The target is a PaaI family thioesterase from Candidatus Lokiarchaeota.

Target sequence: MSQKFFQDLWPEELSYCFGCGRNNKDGLQIKSYWEGDESLCIWTPKEYLKAGKDILCGGIVATIIDCHCLNTAIAVAYKRETRELGTEPFIPYATGSLRMELKKPIPIQKPIILKAKVDQIQDKKIIVSCLLFSDNILCAKGEIIALRVSKDFWKQ

Starting nanobody, numbered sequentially along the chain: QVQLVESGGGLVQAGGSLRLSCAASGSISRFLIMGWYRQAPGKQREVVATSIGRFYTHYADSVKGRFTISRDNDKNTVDLQMNNLKPEDTADYYCRATRLGTEEQLVDYWGQGTQVTVSS

Predicted complex (target, then binder):
């Protein structure tokens, strides 16, 4: 196994995101990787993340879509520069827009599958779409507009 | 076009072992999900073990520690090693495979099943 998850390749000091930071022990710590031309994240929501009796909170859905898609955008940015993910200098992107459609309830304590792909690359923008499945049912759709930002953006 | 073919079922005494195998034939696609389900007479079909992508496996509580799922993505095969078998493991065992379709769909395939009988 020669490839690591996208999140494992972030600079250590930038690895504290609630959704995907590998150093945030209180966070969700989702992990993303390439499967062909698309990215995957398989993740099981724990019970304390529920909104109703057995349904995943919609805000958590937004969080994992955001993080998975942003990480996909950064991974593609590295590919476009013919660079290995994780090499210096870091290519910083931030989420400029998140759109999400919640189609069906997502059960707690069952695995979900996020599948994302890059739809467009325009100068400093990378547009990523994402599908979320649970029990082989499409439960949510998302779209992120990722924006290239200055290297000092995340130091504030 | 895609067919899943199970093998390895049979009669075994309690405490014994069996290895089930499932191979996909037809047009080659990589499957996102491969797994094993079972159905005992008069009961609902239930999940036994699933493998999702490269790194995720899940087992039903009743088989944890006794059953091991393994897959070979290049051959599109999934196996279920069943150890320390009990009479309550008696069921028809079904292979399931799910591939990514275009855009918003997953495409499911089911095998015809293989019978496992565990005698006391």
């Amino acid at each position: 196994m020669s490839q690591k998850f996208f999140q494992d390749l972030w600079p250590e000091e930038l690895s504290y995101c609630f959704g995907c930071g590998r150093n945030n022990k209180d966070g969700l710590q989702i992990k993303s990787y390439w499967e062909g031309d698309e990215s995957l994240c398989i993740w099981t929501p724990k019970e304390y993340l529920k909104a109703g009796k057995d349904i995943l909170c919609g805000g958590i859905v937004a969080t994992i879509i955001d993080c998975h898609c942003l990480n996909t955008a950064i991974a593609v940015a590295y590919k476009r520069e013919t660079r290995e993910l994780g090499t210096e200098p870091f290519i910083p992107y931030a989420t400029g827009s998140l759109r999400m459609e919640l189609k069906k309830p997502i059960p707690i304590q069952k695995p979900i599958i996020l599948k994302a792909k890059v739809d467009q690359i325009q100068d400093k923008k990378i547009i990523v779409s994402c599908l979320l499945f649970s029990d082989n049912i499409l439960c949510a759709k998302g779209e992120i507009i990722a924006l290239r930002v200055s290297k000092d953006f995340w130091k504030q | 076009q895609v067919q899943l073919v199970e093998s390895g079922g049979g009669l075994v005494q309690a405490g014994g072992s069996l290895r089930l195998s499932c191979a996909a034939s037809g047009s080659i696609s990589r499957f996102l999900i491969m797994g094993w389900y079972r159905q005992a007479p008069g009961k609902q079909r239930e999940v036994v073990a699933t493998s999702i992508g490269r790194f995720y496996t899940h087992y039903a509580d009743s088989v944890k520690g006794r059953f091991t799922i393994s897959r070979d993505n290049d051959k599109n095969t999934v196996d279920l090693q069943m150890n320390n078998l009990k009479p309550e493991d008696t069921a028809d065992y079904y292979c399931r495979a799910t591939r990514l379709g275009t855009e918003e769909q997953l495409v499911d395939y089911w095998g015809q099943g293989t019978q496992v009988t565990v005698s006391s």

Nothing was tested at the bench; the structures and all effects on binding are a model's predictions.

The first round combined Ile52→Gly and Arg54→Phe in the nanobody's CDR2. Ile52 lay against the target's Ile42, Pro111 and Ile113. Arg54 rested on the target's Tyr33, hydrogen-bonded with Tyr33 and Trp34 through backbone atoms, and formed a salt bridge with Glu35. Incorporating the pair was predicted to reduce affinity, and the starting design was kept. The complex could not be modelled reliably, but glycine presumably left a hydrophobic patch uncovered, and phenylalanine had no charge to offer Glu35.

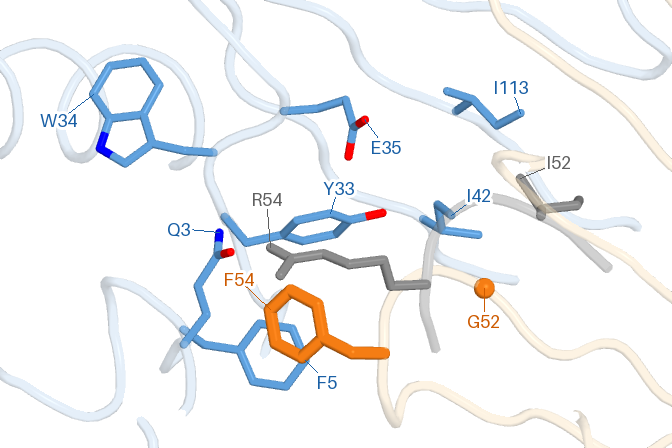
Arg54→Phe and Ile52→Gly near the target's Tyr33, Glu35, Ile42 and Ile113, with old side chains gray, new ones orange and target residues blue. Here and below, any dashes link polar atoms that lie close in one sampled model; the text counts only contacts that most of the models share.

Round two made Gly53→Thr and Tyr56→Phe in the same loop. Gly53 only brushed the target's Tyr33, while Tyr56 covered its Ile42 and Pro111 and hydrogen-bonded to Thr44. Relative to the starting design, the pair was judged likely to be very detrimental to binding. No dependable pose emerged. Phenylalanine lacks the hydroxyl that probably engaged Thr44, though a branched threonine could also have strained the loop.

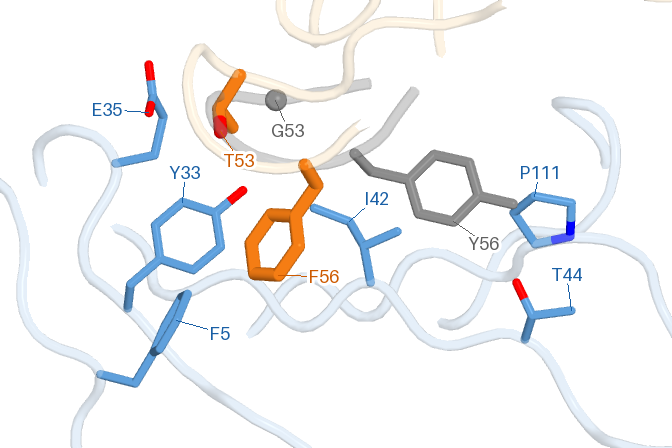
Tyr56→Phe and Gly53→Thr with the target's Tyr33, Ile42, Thr44 and Pro111.

Next came Ile33→Leu in CDR1 and Ile52→Trp. Both isoleucines touched the target's Ile113, and Ile52 also reached Ile42 and Pro111. Introducing these mutations was expected to lower binding sharply. Again the nanobody's placement was uncertain. With glycine and tryptophan both appearing in weaker designs, position 52 may need a medium-sized hydrophobe, although neither was tried alone.

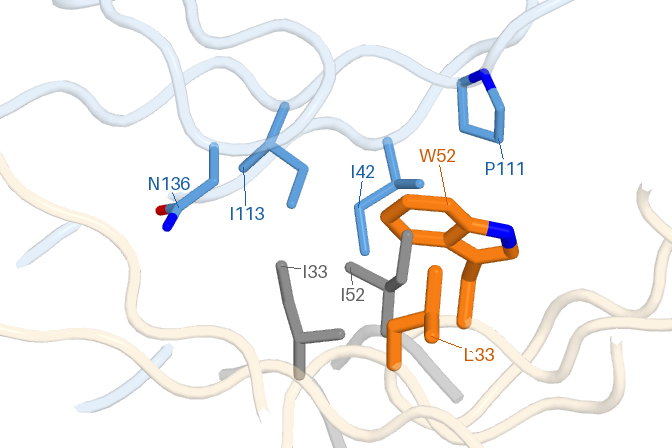
Ile52→Trp and Ile33→Leu with the target's Ile42, Pro111 and Ile113.

Round four paired His58→Tyr in CDR2 with Leu100→Phe in CDR3. His58 had no persistent contact, and Leu100 leaned on the target's Lys115. The model predicted a large boost in affinity, making this the best design so far, and both mutations were carried forward. Phe100 kept Lys115 and added the target's Leu40, while the nanobody's Arg30 gained a salt bridge to the target's Glu35. Tyr58 made no lasting contact either. The broader ring at 100 plausibly covered more nonpolar surface, but an indirect contribution from Tyr58 could not be excluded.

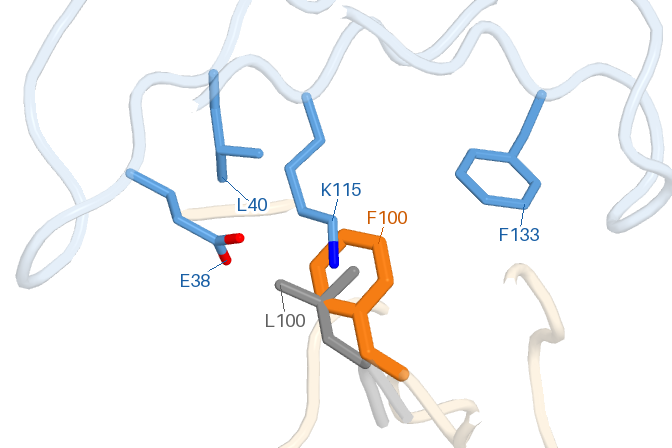
Leu100→Phe among the target's Glu38, Leu40, Lys115 and Phe133.

Round five tried Phe55→Ile and Tyr56→Asn. Phe55 sat against the target's Phe5 and Tyr33, and Tyr56 spanned its Ile42, Pro111 and Thr44. The combination was computed to be much more weakly binding than the best design so far. Ile55 retained only Phe5, and Asn56 only Ile42. The nanobody's Tyr58 picked up Pro111, but that apparently could not make up for the reach of the two lost rings.

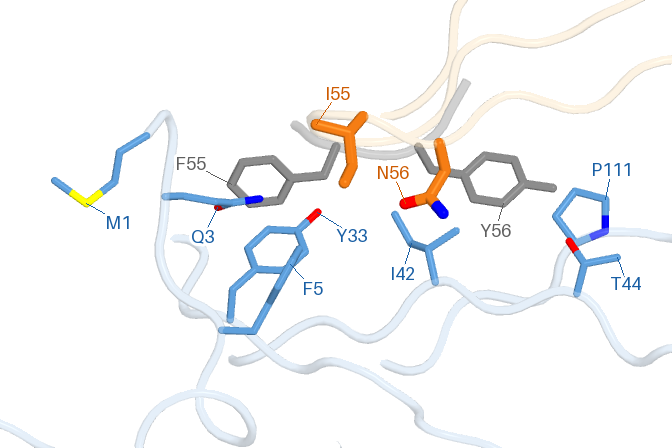
Tyr56→Asn and Phe55→Ile with the target's Phe5, Tyr33, Ile42, Thr44 and Pro111.

Arg54→Asn and, in CDR3, Leu106→Ile followed. Arg54 engaged the target's Tyr33, Trp34 and Glu35 and now also hydrogen-bonded to Gln3; Leu106 lay on the target's Phe133 and Asn136. Introducing both was predicted to lower binding substantially. Ile106 kept the same partners, whereas Asn54 merely grazed Tyr33. That pointed to position 54, where a short, neutral side chain could not reproduce arginine's polar network.

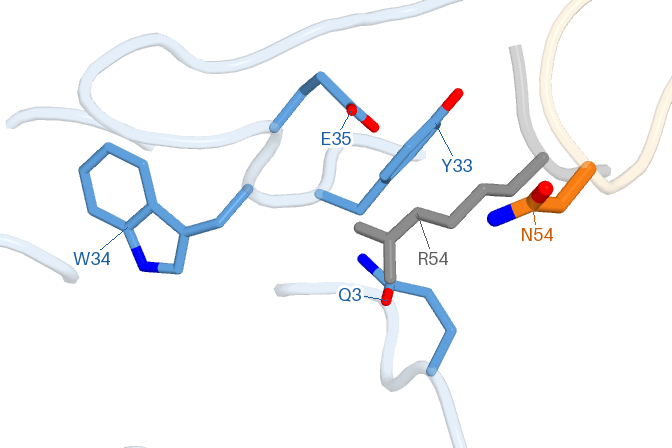
Arg54→Asn beside the target's Gln3, Tyr33, Trp34 and Glu35.

Round seven made Leu32→Ile in CDR1, where the leucine touched the target's Ile113, and Leu106→Tyr, over the target's Phe133 and Asn136. Incorporating them was expected to reduce affinity greatly. Tyr106 still met both partners, while Ile32 only skimmed the target's Leu40 and Ile113. Branching closer to the backbone may have loosened the fit at 32, or tyrosine may have been too bulky at 106; the contacts did not settle which.

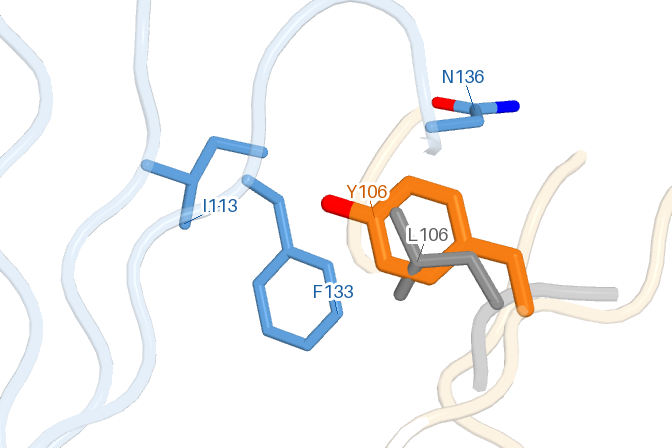
Leu106→Tyr with the target's Ile113, Phe133 and Asn136.

Round eight combined Gly53→Ala, at the edge of the target's Tyr33, with Arg54→Lys, at the center of the contacts with its Gln3, Tyr33, Trp34 and Glu35. The pair was judged likely to be strongly detrimental to binding. Ala53 made glancing contact with the target's Tyr33, Leu40 and Ile42, and Lys54 with Gln3 and Tyr33. The salt bridge and hydrogen bonds were gone despite the retained charge, suggesting that arginine's flat, multi-donor guanidinium mattered, or that the added methyl displaced the loop.

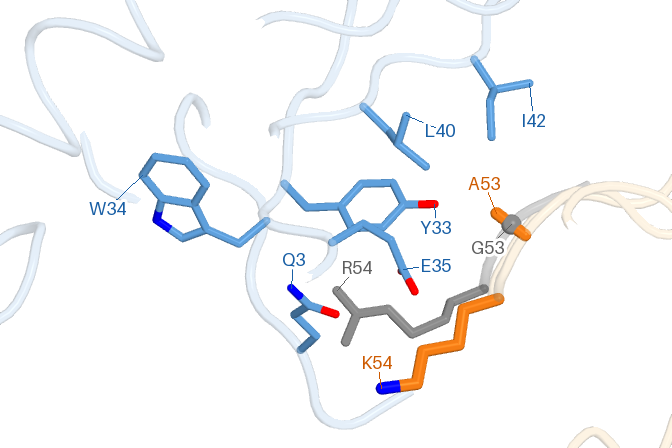
Arg54→Lys and Gly53→Ala with the target's Gln3, Tyr33, Trp34, Glu35, Leu40 and Ile42.

Round nine made Thr98→Leu and Glu104→Met in CDR3. Thr98 hydrogen-bonded to the target's Asn136. Glu104 ran along its Leu131, Leu138 and Lys141 and formed a salt bridge with the lysine. Introducing the two was predicted to lower binding markedly. Leu98 touched Asn136 without bonding to it, and the nanobody's Asp108 lost its hydrogen bond there too. Met104 kept Leu138 and Lys141 but not Leu131 or the salt bridge. The likely cost was trading matched polar interactions for simple packing.

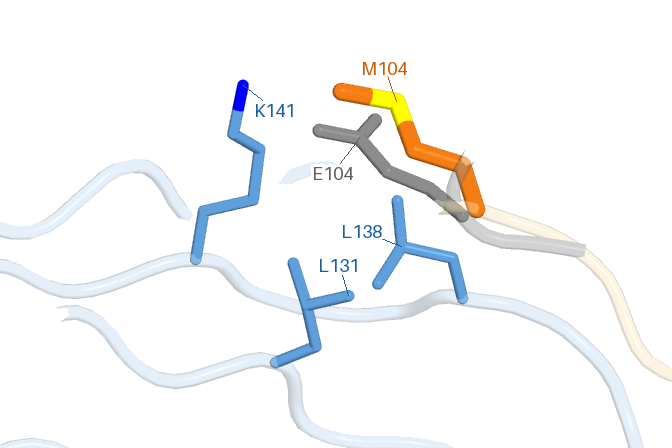
Glu104→Met against the target's Leu131, Leu138 and Lys141.

Round ten brought Gly101→Tyr and Asp108→Ser, also in CDR3. Gly101 had no regular partner, and Asp108 hydrogen-bonded to the target's Asn136. Incorporating both was predicted to boost affinity, and they were carried forward in what became the best design so far. Ser108 preserved the hydrogen bond, Tyr101 found no stable contact, and the nanobody's Glu103 gained a backbone hydrogen bond to the target's Lys115. Meanwhile Thr98 lost its bond to the target's Asn136, Phe100 left Leu40, and Glu104 left Leu131. These exchanges did not clearly explain the gain, though the loop may have settled more favorably.

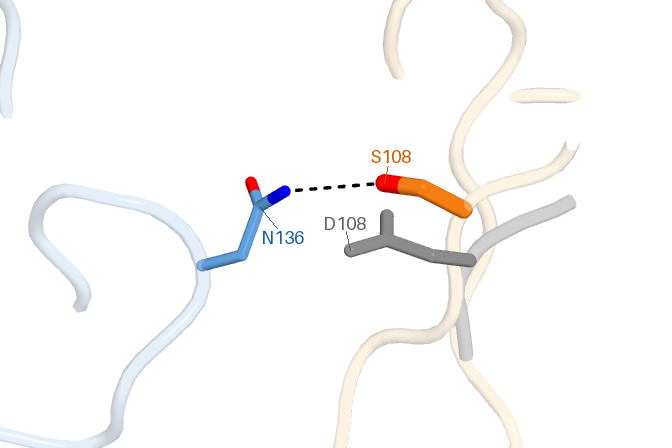
Asp108→Ser beside the target's Asn136.

Round eleven paired Arg54→Lys with Tyr56→Leu. Arg54 still held the target's Tyr33, Trp34 and Glu35, and Tyr56 its Ile42, Pro111 and Thr44. Against the updated design, the pair was expected to be highly detrimental to binding. Lys54 kept its interactions with Tyr33 and hydrogen-bonded to the target's Gln3, but again missed Trp34 and Glu35. Leu56 reached only Ile42. The nanobody's Ile33 and Ile52 also came off the target's Ile113, as though weakening these anchors had unseated the neighboring hydrophobic contacts.

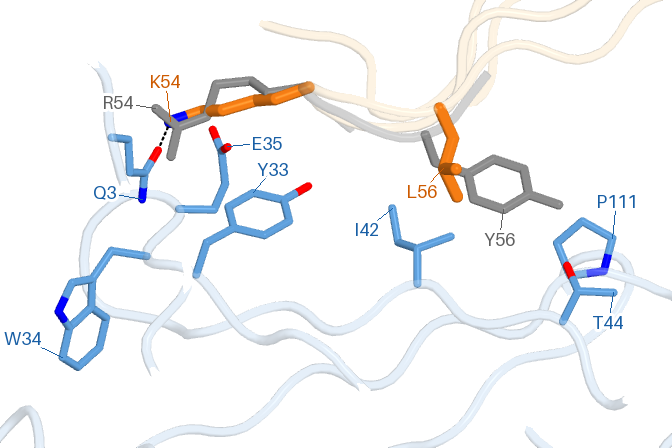
Arg54→Lys and Tyr56→Leu with the target's Gln3, Tyr33, Trp34, Glu35, Ile42, Thr44 and Pro111.

Round twelve tried Tyr56→Met, at the target's Ile42, Pro111 and Thr44, with Thr98→His, where threonine now only brushed its Asn136. Introducing them was computed to lower binding considerably. His98 pressed against Asn136 and hydrogen-bonded to it, but the nanobody's Ser108 lost its own bond, so this looked like an exchange. Met56 held only Ile42, suggesting that a flexible hydrophobe could not stand in for a ring bearing a hydroxyl.

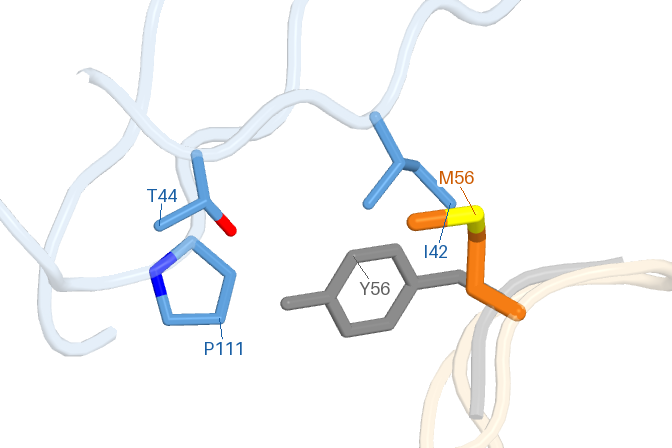
Tyr56→Met with the target's Ile42, Thr44 and Pro111.

In round thirteen, Gly53→Tyr replaced the slight contact with the target's Tyr33, and Tyr56→Glu replaced the ring over its Ile42, Pro111 and Thr44. The predicted result was a steep reduction in affinity. Tyr53 packed against Tyr33 and made a backbone hydrogen bond to it, but Arg54 lost its equivalent bond, and Glu56 had no consistent contact. The nanobody's Phe55 gained the target's Ile42 and Glu104 regained Leu131, while Ile33 and Ile52 both lost Ile113. A carboxylate was probably unwelcome on this largely nonpolar patch, and bulk at 53 may have shifted the loop.

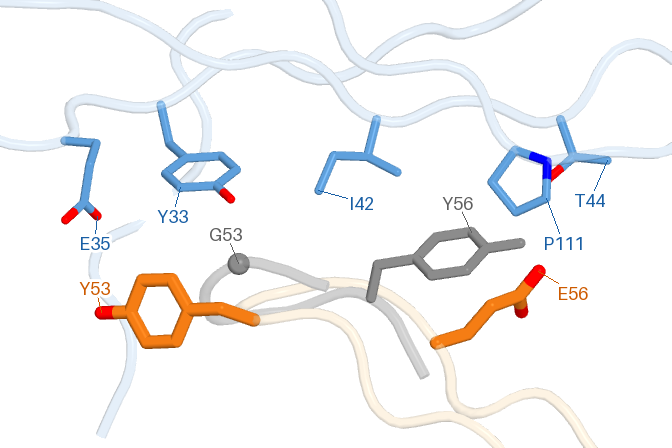
Gly53→Tyr and Tyr56→Glu with the target's Tyr33, Glu35, Ile42, Thr44 and Pro111.

Round fourteen made Arg54→Glu and Glu104→Trp. The old residues formed salt bridges with the target's Glu35 and Lys141, respectively; Arg54 also met Tyr33 and Trp34, and Glu104 touched Leu138. The pair was judged likely to be severely detrimental to binding. Glu54 kept its hold on Tyr33 but lost Trp34 and Glu35, Trp104 touched only the target's Leu131, and the nanobody's Phe55 gained the target's Gln3. Losing both salt bridges, and placing an acid near Glu35, probably outweighed the new packing.

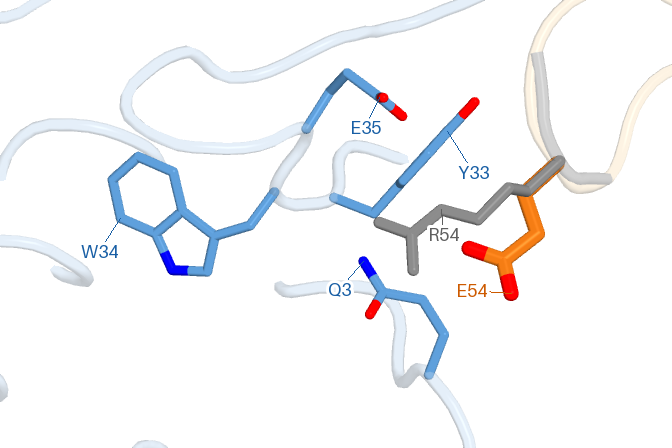
Arg54→Glu beside the target's Gln3, Tyr33, Trp34 and Glu35.

Round fifteen combined Tyr56→Thr, over the target's Ile42, Pro111 and Thr44, with Leu106→Asn, over its Phe133 and Asn136. Introducing both was expected to lower binding by a wide margin. Thr56 retained only Ile42, its hydroxyl presumably too close to the backbone to reach Thr44. Asn106 gave up its packing for a hydrogen bond to the backbone of Asn136. The nanobody's Tyr58 gained the target's Lys110 and Pro111, and Thr98 bonded to Asn136 again, but Glu103 and Ser108 lost their bonds to Lys115 and Asn136. Small polar residues seemed poor replacements on these two surfaces.

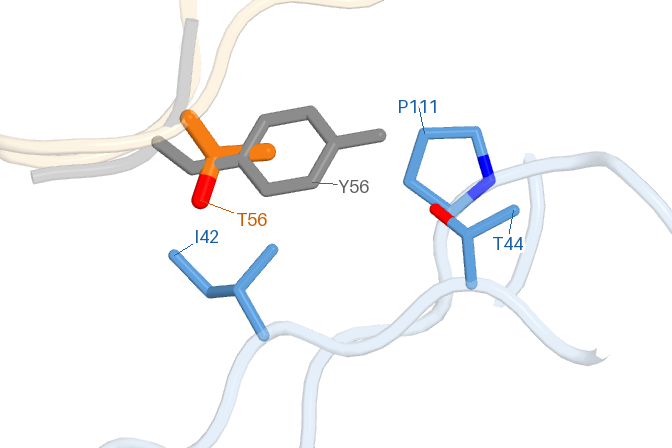
Tyr56→Thr with the target's Ile42, Thr44 and Pro111.

The best design overall was that of round ten, carrying His58→Tyr, Leu100→Phe, Gly101→Tyr and Asp108→Ser. It had a confidently modelled interface and was predicted to bind far better than the starting nanobody.

Final sequence: QVQLVESGGGLVQAGGSLRLSCAASGSISRFLIMGWYRQAPGKQREVVATSIGRFYTYYADSVKGRFTISRDNDKNTVDLQMNNLKPEDTADYYCRATRFYTEEQLVSYWGQGTQVTVSS

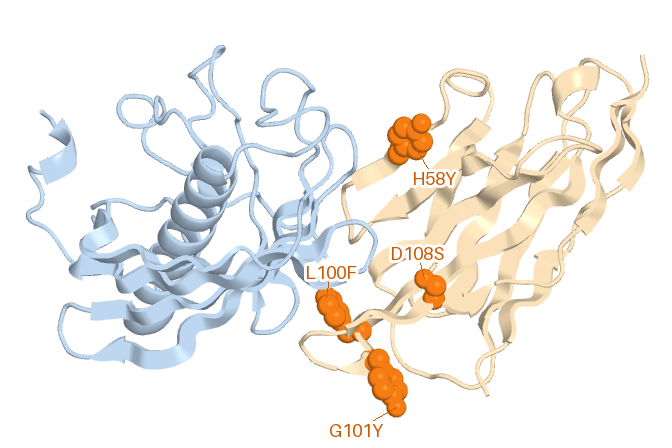
The whole final complex, with the target pale blue, the nanobody pale orange and side chains that differ from the start as orange spheres.

Since mutations always came in pairs, the preferences at single positions remain inferences. The predictions favored, above all, an intact CDR2 tip: Arg54 for the target's Tyr33, Trp34 and Glu35, Phe55 for its Phe5 and Tyr33, and Tyr56 for both packing on its Ile42 and Pro111 and a hydrogen bond to Thr44. Around these they favored glycine at 53, the medium-sized hydrophobes Leu32, Ile33 and Ile52 over the target's Ile113, and Arg30 as a further partner for its Glu35.

In CDR3, they favored an aromatic at 100, which ended up against the target's Lys115 and Phe133, an acid at 104 for its Lys141, leucine at 106 over Phe133, and a small polar residue at 108 for Asn136. The nanobody's Glu103 made a backbone hydrogen bond to the target's Lys115, though its charge sat close to the like-charged Glu38. The predictions argued against replacing Arg54 or Tyr56 even conservatively, enlarging Gly53, or giving up salt bridges for extra hydrophobic bulk.